# Shaping a minibinder against a Streptomyces DUF4352 protein

Our target is the DUF4352 domain-containing protein from Streptomyces lavendulae.

Target sequence: MAEFAEVSAKFTVVVLAYSQPVEGPQPPDRATLGGDVWATVEVKVCNTEGKTFAVSQFPWSLAYEDGTRIKVTGLNGGDLPKPEFPSVGEAVRQGDCVRGKIPYPVPGDKRPARIVYAPEALQEPLDWVVPAS

Starting binder: HRRRLVLAFRYEVRKEDPAEFNDQAAMKLAVKAQELAERNGYPRVVVDIDKRRRVFTVSYYRYERQ

Structure prediction before any mutation:
Amino acid sequence: MAEFAEVSAKFTVVVLAYSQPVEGPQPPDRATLGGDVWATVEVKVCNTEGKTFAVSQFPWSLAYEDGTRIKVTGLNGGDLPKPEFPSVGEAVRQGDCVRGKIPYPVPGDKRPARIVYAPEALQEPLDWVVPAS
Amino acid sequence: HRRRLVLAFRYEVRKEDPAEFNDQAAMKLAVKAQELAERNGYPRVVVDIDKRRRVFTVSYYRYERQ
């Protein structure tokens, strides 16, 4: 389990877990999505002292040692892992948190090196190291 | 200061043949929807799978104009 926290004066961001492979949903189709197993990142974003902001899955990606990145597919619902992190936008008021899982279609024989969070509001991305196993 | 995403349009895809309502169809729809979003300048698109209603809901988002 990869679990890290990043704290600022206005919000906190925590990666609670990385899981690969995820059981339950039908595996992604490699020809269609570029990966043959589902992985998830479980994250929690809290608004500590800021104005209301929105969170979504899109600023989250997986980075591999060879320089490739895997982004979200835009798929939600069905048998995908629950609870789901909001796909497009969900308001987070001061004192509130949003937590959920983000699915990724990944190669079954590799693990990402890092989880990357790069919302437009941040000048520099945040990274978390994914343990080799 | 930050640009907001707002819904531009949304539609449902219903599969009349239940055998056509499956995860493969959803995956192909998500890829096609992403390609259309890129071609037409939509910054975001999502596909929501509703197994109970047997529909895929495709939602395109744009940045709010000034």

Every structure and every effect on binding that we discuss is predicted by computer, not measured.

## 1. Positions 28 and 49

We begin with two substitutions in the binder, K to Y at position 28 and I to T at position 49. K28, in helix 1, grazes target T32. I49, in strand 2, rests against target L75, G77 and G78, and makes backbone hydrogen bonds with N76 and G78.

This mutant is a far poorer predicted binder than its parent, the starting design, which we keep. No reliable bound arrangement emerges. Small, polar threonine may fit badly against target L75, but we cannot separate its effect from the tyrosine's.

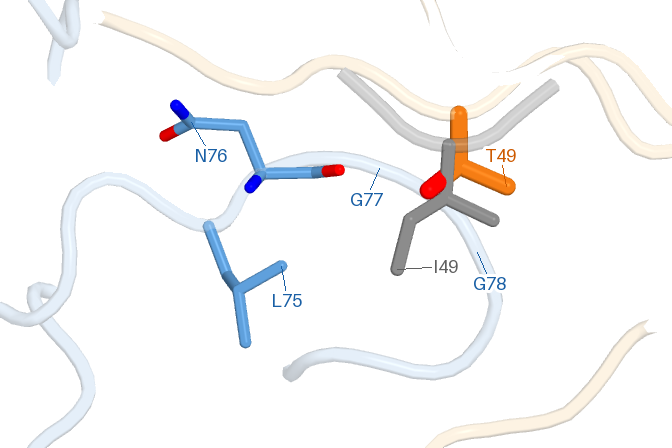
I to T at position 49, overlaid on the parent's pose by target L75 to G78, with the old side chain gray, the new orange and the target blue. The close-ups each come from a single predicted structure, whose polar contacts are dashed; the text goes by what most predictions agree on, which may be fewer bonds.

## 2. Position 61

Next comes Y to W at position 61, in strand 3, where the tyrosine leans on target V88.

Predicted binding is about the same, so the parent stays. Tryptophan still meets target V88, and binder V46 picks up target S87. The larger ring seems to be accommodated without adding much.

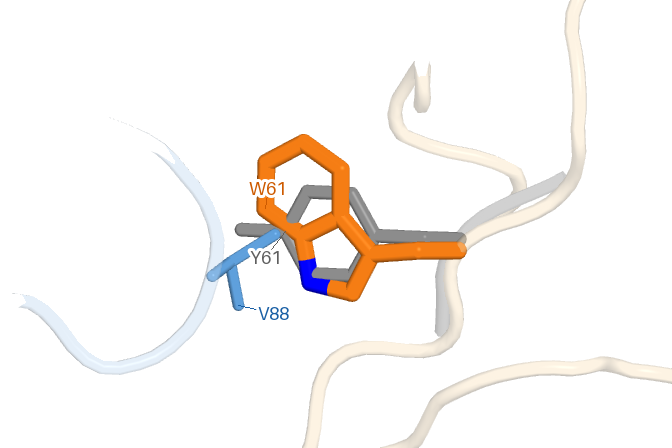
Y to W at position 61, beside target V88.

## 3. Positions 44 and 46

Back on strand 2, take R to L at position 44 and V to Q at position 46. Both original residues touch target F58, and the valine also reaches V88.

We get a poorer predicted binder. Leucine contacts target F58 and V88, while glutamine keeps V88, hydrogen-bonds to S87 and leaves F58. Binder K51 also stops packing against target D79. Perhaps the new hydrogen bond cannot repay the cost of putting an amide on a greasy patch.

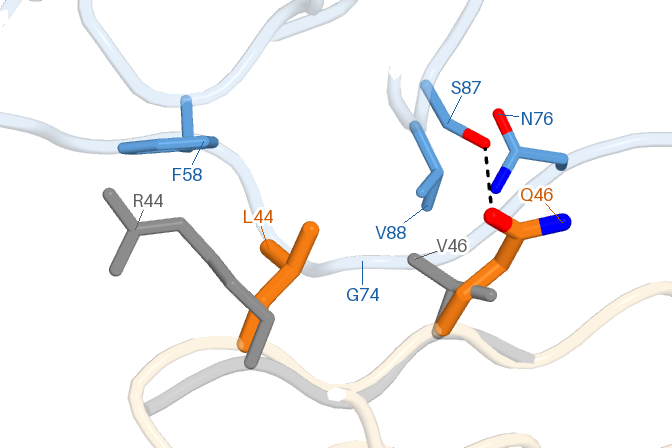
R to L at position 44 and V to Q at position 46, near target F58, S87 and V88.

## 4. Positions 23 and 61

Now consider D to N at position 23 with Y to F at position 61. D23, in helix 1, touches target Q26 and sits near another negative charge, target D79. Binder Y61 meets target V88.

The mutant is neither a better nor a poorer predicted binder, and we leave it behind. Both new residues keep the old packing. Asparagine hydrogen-bonds to target D79, but binder K51 loses its salt bridge there, so gain and loss may cancel.

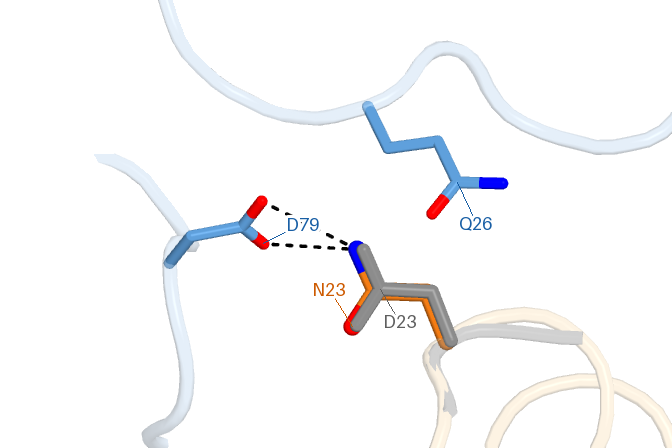
D to N at position 23, with target Q26 and D79.

## 5. Positions 48 and 49

Here D to Y at position 48 joins I to T at position 49. On strand 2, D48 only brushes target N76, while I49 lies along target L75 to G78.

The result is a much poorer predicted binder, with no dependable placement on the target. Both mutants carrying T49 have now fared this way, which casts suspicion on the threonine without isolating it.

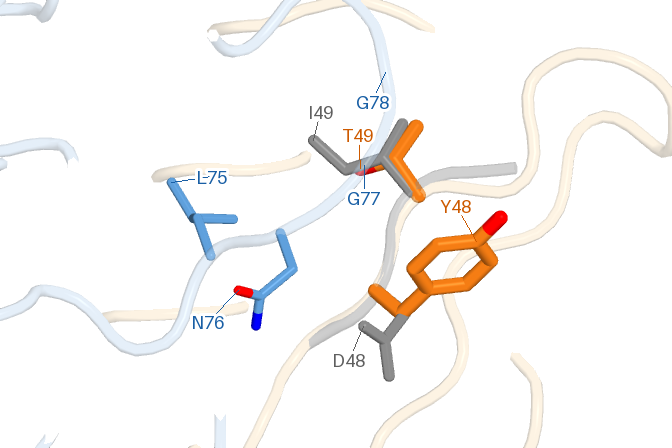
D to Y at position 48 and I to T at position 49, overlaid on the parent's pose by target L75 to G78.

## 6. Positions 47 and 51

What about V to P at position 47 and K to L at position 51? V47 pairs its backbone with target G74 and N76 and touches L75. K51, in the loop after strand 2, contacts target G78 and forms a salt bridge with D79.

This is a poorer predicted binder. It docks differently, and neither new residue holds a lasting contact. Proline has no backbone NH to donate and leucine has no charge, so either could undo the original arrangement.

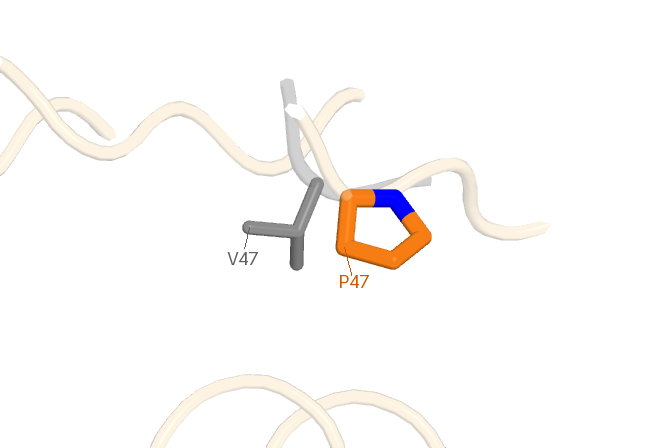
V to P at position 47, with the parent overlaid on the new pose and no target residue near enough to draw.

## 7. Positions 45 and 61

This mutant combines V to I at position 45 with Y to F at position 61. V45, in strand 2, skims target F58 and G74, and binder Y61 rests on target V88.

It is a comparable predicted binder, so the starting design remains our parent. Isoleucine stays marginal and phenylalanine keeps target V88. Binder D48 gains a hydrogen bond to target N76, while binder V46 trades target F58 for S87, apparently to little net effect.

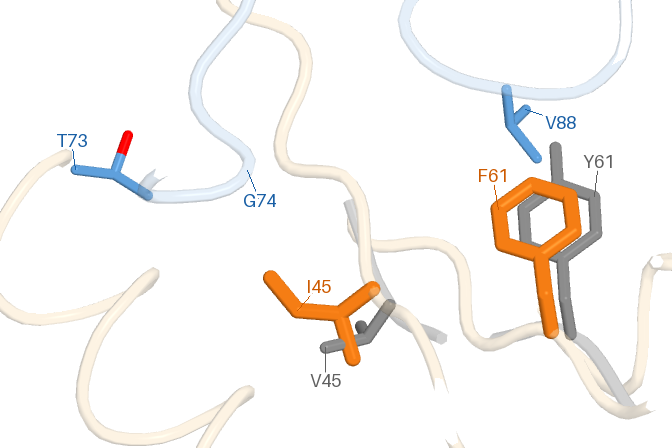
V to I at position 45 and Y to F at position 61, with target T73, G74 and V88.

## 8. Position 47

Now we have V to I at position 47. Recall that this valine touches target L75 and bonds through its backbone to G74 and N76.

The mutant is a better predicted binder and becomes the parent. Isoleucine preserves those contacts and adds packing against target G74, while binder V46 moves from target V88 to S87. The extra carbon probably fills spare room, and the side chain keeps the branching at its beta carbon that suits a strand.

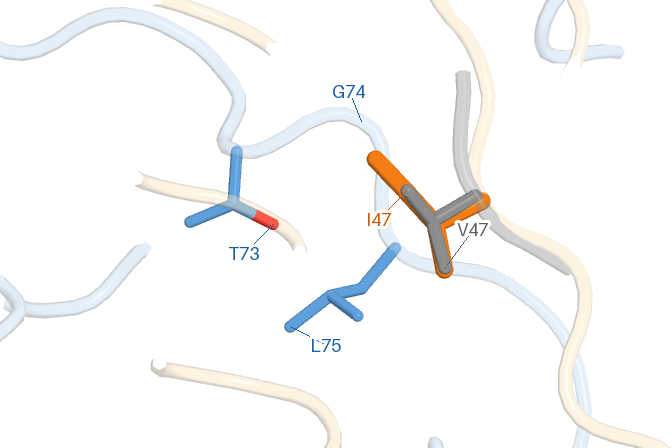
V to I at position 47, beside target T73, G74 and L75.

## 9. Positions 27 and 49

With I47 in place, we see M to V at position 27 and I to L at position 49. M27 reaches from helix 1 to target P28 and L33, and binder I49 covers target L75, G77 and G78.

Out comes a far poorer predicted binder, lacking a convincing docked position. Valine is shorter than methionine, and leucine branches farther out than isoleucine. Both are hydrophobic, so shape probably matters at one or both sites.

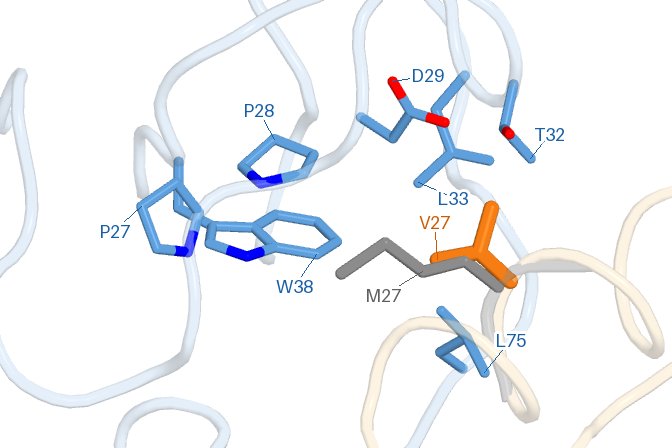
M to V at position 27, overlaid on the parent's pose near target P28, L33 and W38.

## 10. Position 34

Farther along helix 1 is Q to K at position 34. The glutamine hydrogen-bonds to the backbone of target T73.

This alone makes a much poorer predicted binder. Lysine merely grazes target V72 and T73, the binder shifts, and its I47 no longer packs against target G74. The amide's hydrogen bond likely helps seat the helix in a way that a longer, charged side chain cannot.

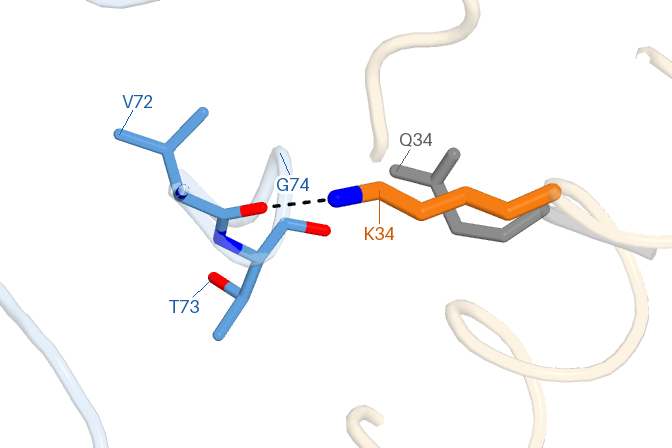
Q to K at position 34, with target V72, T73 and G74.

## 11. Positions 23 and 44

Take D to E at position 23 together with R to Y at position 44. D23 touches target Q26, close to D79, and binder R44 lies against target F58.

As a predicted binder, this one is far poorer, and we have no trustworthy complex to inspect. Glutamate might bring its charge nearer target D79, or the rigid tyrosine might crowd F58.

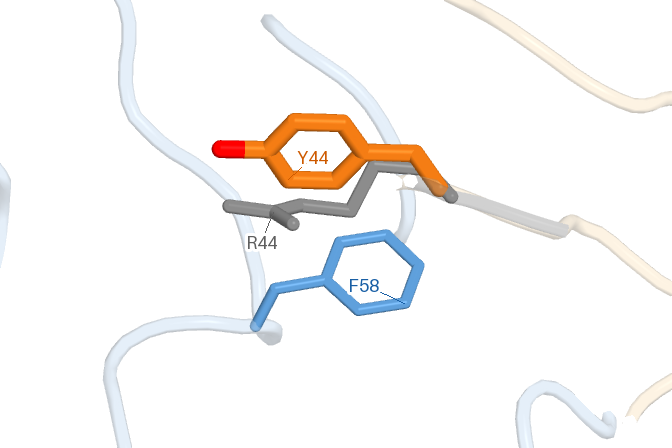
R to Y at position 44, overlaid on the parent's pose beside target F58.

## 12. Positions 27 and 51

Next are M to W at position 27 and K to L at position 51. The methionine nestles against target P28 and L33, and the lysine pairs with target D79.

The pair gives a far poorer predicted binder that finds no reliable seat. Tryptophan may be too bulky for the site, and leucine cannot form a salt bridge, but their shares of the loss are unknown.

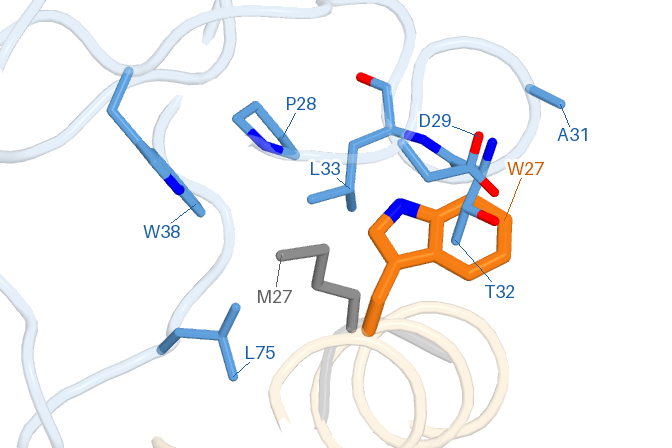
M to W at position 27, overlaid on the parent's pose near target P28, L33 and W38.

## 13. Positions 3 and 48

Consider R to H at position 3 and D to Q at position 48. R3, in the opening loop, forms a salt bridge with target E120, while binder D48 lightly touches target N76.

We have a much poorer predicted binder. Histidine makes no stable contact, glutamine remains peripheral, and the binder shifts, taking its D23 off target Q26. The lost salt bridge is the likelier cause, though neither substitution is tested alone.

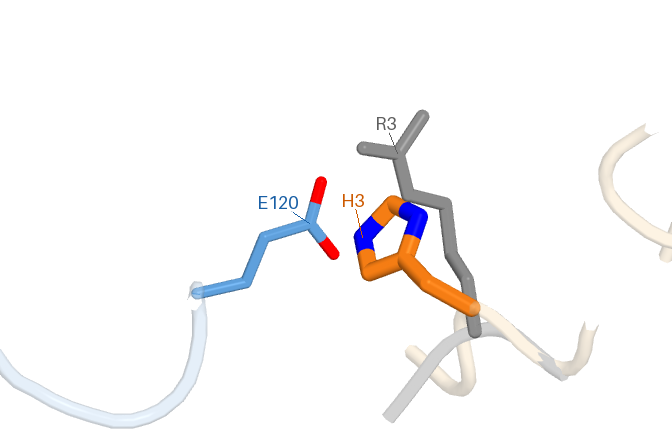
R to H at position 3, with target E120.

## 14. Position 49

Here is I to E at position 49, by itself. The isoleucine sits over target L75, G77 and G78.

Glutamate makes this a far poorer predicted binder, with no credible pose. Leucine and glycines offer a charge little compensation, and nearby target D79 may repel it.

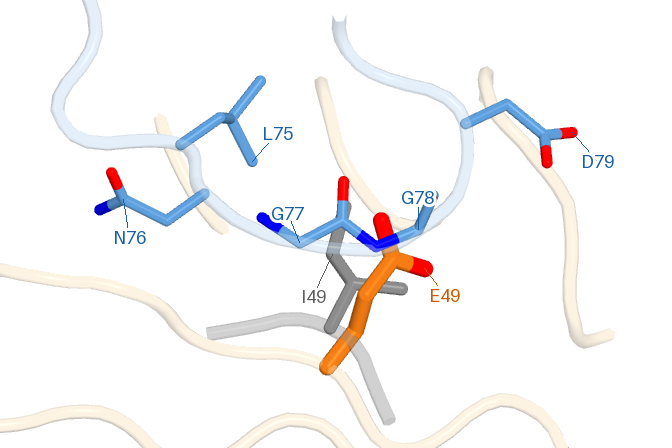
I to E at position 49, overlaid on the parent's pose along target L75 to D79.

## 15. Positions 3 and 51

Two loop residues change now, R to N at position 3 and K to H at position 51. In the parent, they form salt bridges with target E120 and D79, respectively.

The mutant proves a much poorer predicted binder and cannot be placed with confidence. Asparagine is neutral and histidine mostly so, which probably leaves both target acids without their partners.

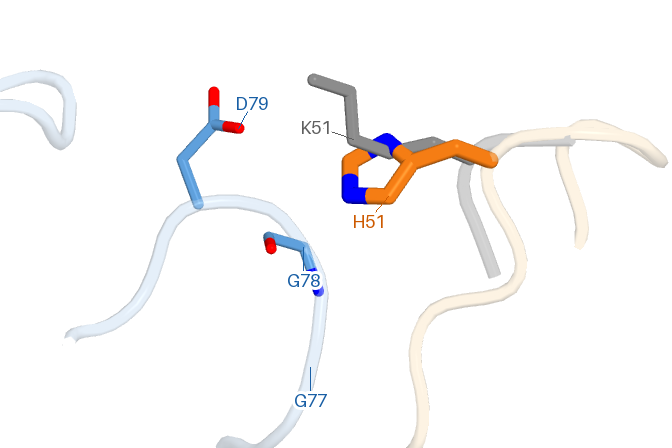
K to H at position 51, overlaid on the parent's pose by target G77, G78 and D79.

## 16. Position 49

What do you expect from I to F at position 49? The isoleucine, remember, follows the target loop from L75 to G78.

It is a far poorer predicted binder, and its placement is uncertain. Phenylalanine is hydrophobic too, so greasiness seems insufficient. Isoleucine's particular shape may be what lets the two backbones pair closely.

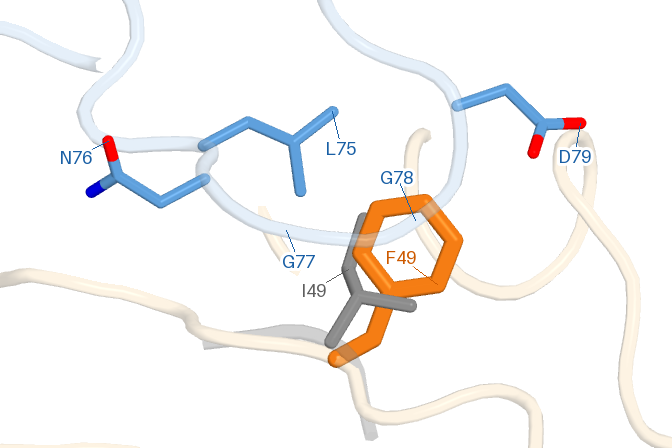
I to F at position 49, with target L75 to D79.

## 17. Position 51

Now K to H at position 51 appears alone, replacing the lysine that contacts target G78 and D79.

That is enough for a much poorer predicted binder, without a dependable pose. Lysine's reach and charge probably both matter. Mutant 4 lost this salt bridge at no evident cost, but it retained the lysine and gave target D79 another partner.

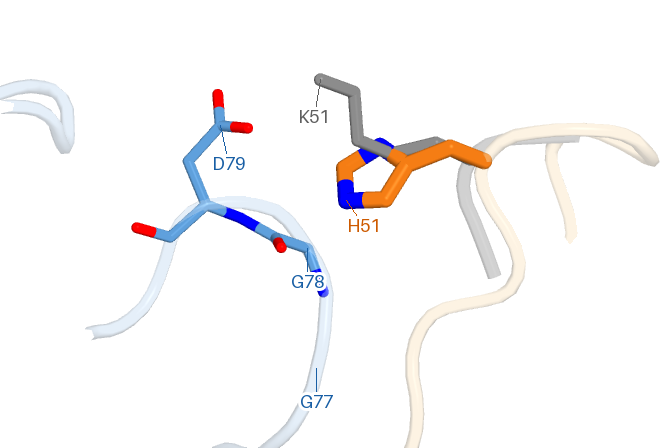
K to H at position 51, superimposed on the parent's pose near target G77, G78 and D79.

## 18. Positions 44 and 48

On strand 2, we have R to S at position 44 and D to N at position 48. The arginine contacts target F58, and the aspartate hardly reaches target N76.

Together they make a better predicted binder, our new parent. Serine still touches target F58, and asparagine hydrogen-bonds to N76. Binder L5 gains target F58 and V88 as binder V46 leaves F58. Binder Q24 hydrogen-bonds to target T32, and binder D23 is no longer close to target D79.

The small serine may make room for binder L5, and the neutral amide may suit target N76, but we can credit only the pair.

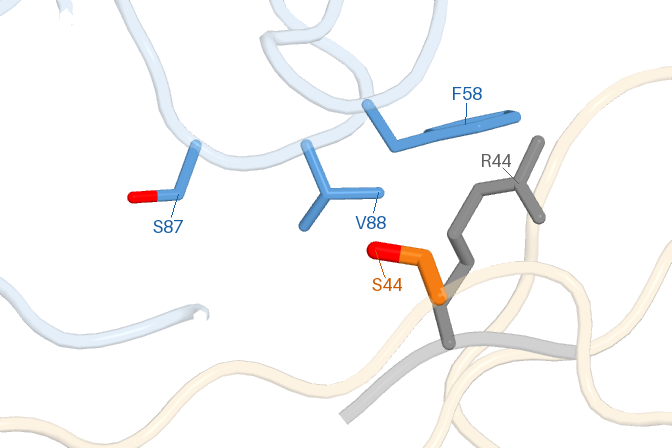
R to S at position 44, with target F58, S87 and V88.

## 19. Position 27

We turn to M to L at position 27. In this parent, the methionine lies against target P28, D29 and L33.

Leucine yields a far poorer predicted binder, so the parent stands. It keeps target P28 and L33, loses D29 and adds W38 and L75. Elsewhere, binder L5 and P43 leave target F58 and binder Q24 loses its bond to target T32, although binder V31, V46 and N48 gain contacts. These mixed changes do not readily explain so large a drop. Perhaps flexible, unbranched methionine seats the helix better.

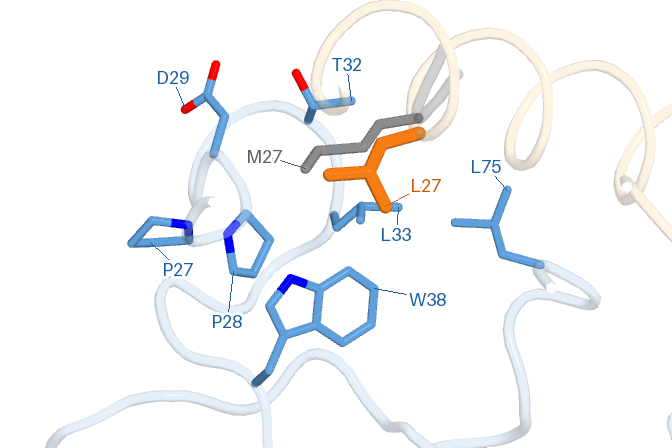
M to L at position 27, among target P28, D29, L33, W38 and L75.

## What this target wants

The best design overall is mutant 18, a far better predicted binder than the start, with a confidently modelled interface. It carries R to S at position 44, V to I at position 47 and D to N at position 48.

Final binder: HRRRLVLAFRYEVRKEDPAEFNDQAAMKLAVKAQELAERNGYPSVVINIDKRRRVFTVSYYRYERQ

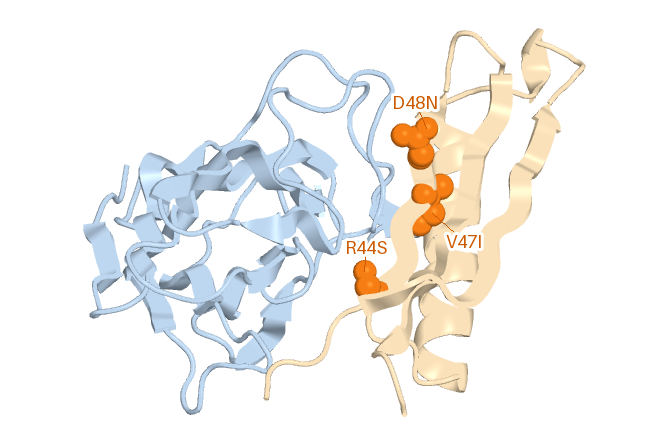
The final complex, with the target pale blue, the binder pale orange and side chains that differ from the start as orange spheres.

So what should you take away? The predictions favor a binder strand that pairs its backbone with target G74, N76 and G78, with isoleucines at positions 47 and 49 against target L75. They also favor small S44 combined with neutral N48, in a design where binder L5 covers target F58 and V88.

On the binder's helix, they favor flexible methionine at 27 against target P28 and L33, and glutamine at 34 bonding to the backbone of target T73. In its loops, they favor long, positive side chains, R3 for target E120 and K51 for target D79. Position 61 accepts each aromatic ring tried, with no clear gain.

As for what to avoid, the clearest predicted losses come from leucine at 27, lysine at 34, glutamate or phenylalanine at 49, and histidine at 51. Proline at 47, glutamine at 46 and removing the charge at 3 also look unfavorable, though we see them only alongside other substitutions.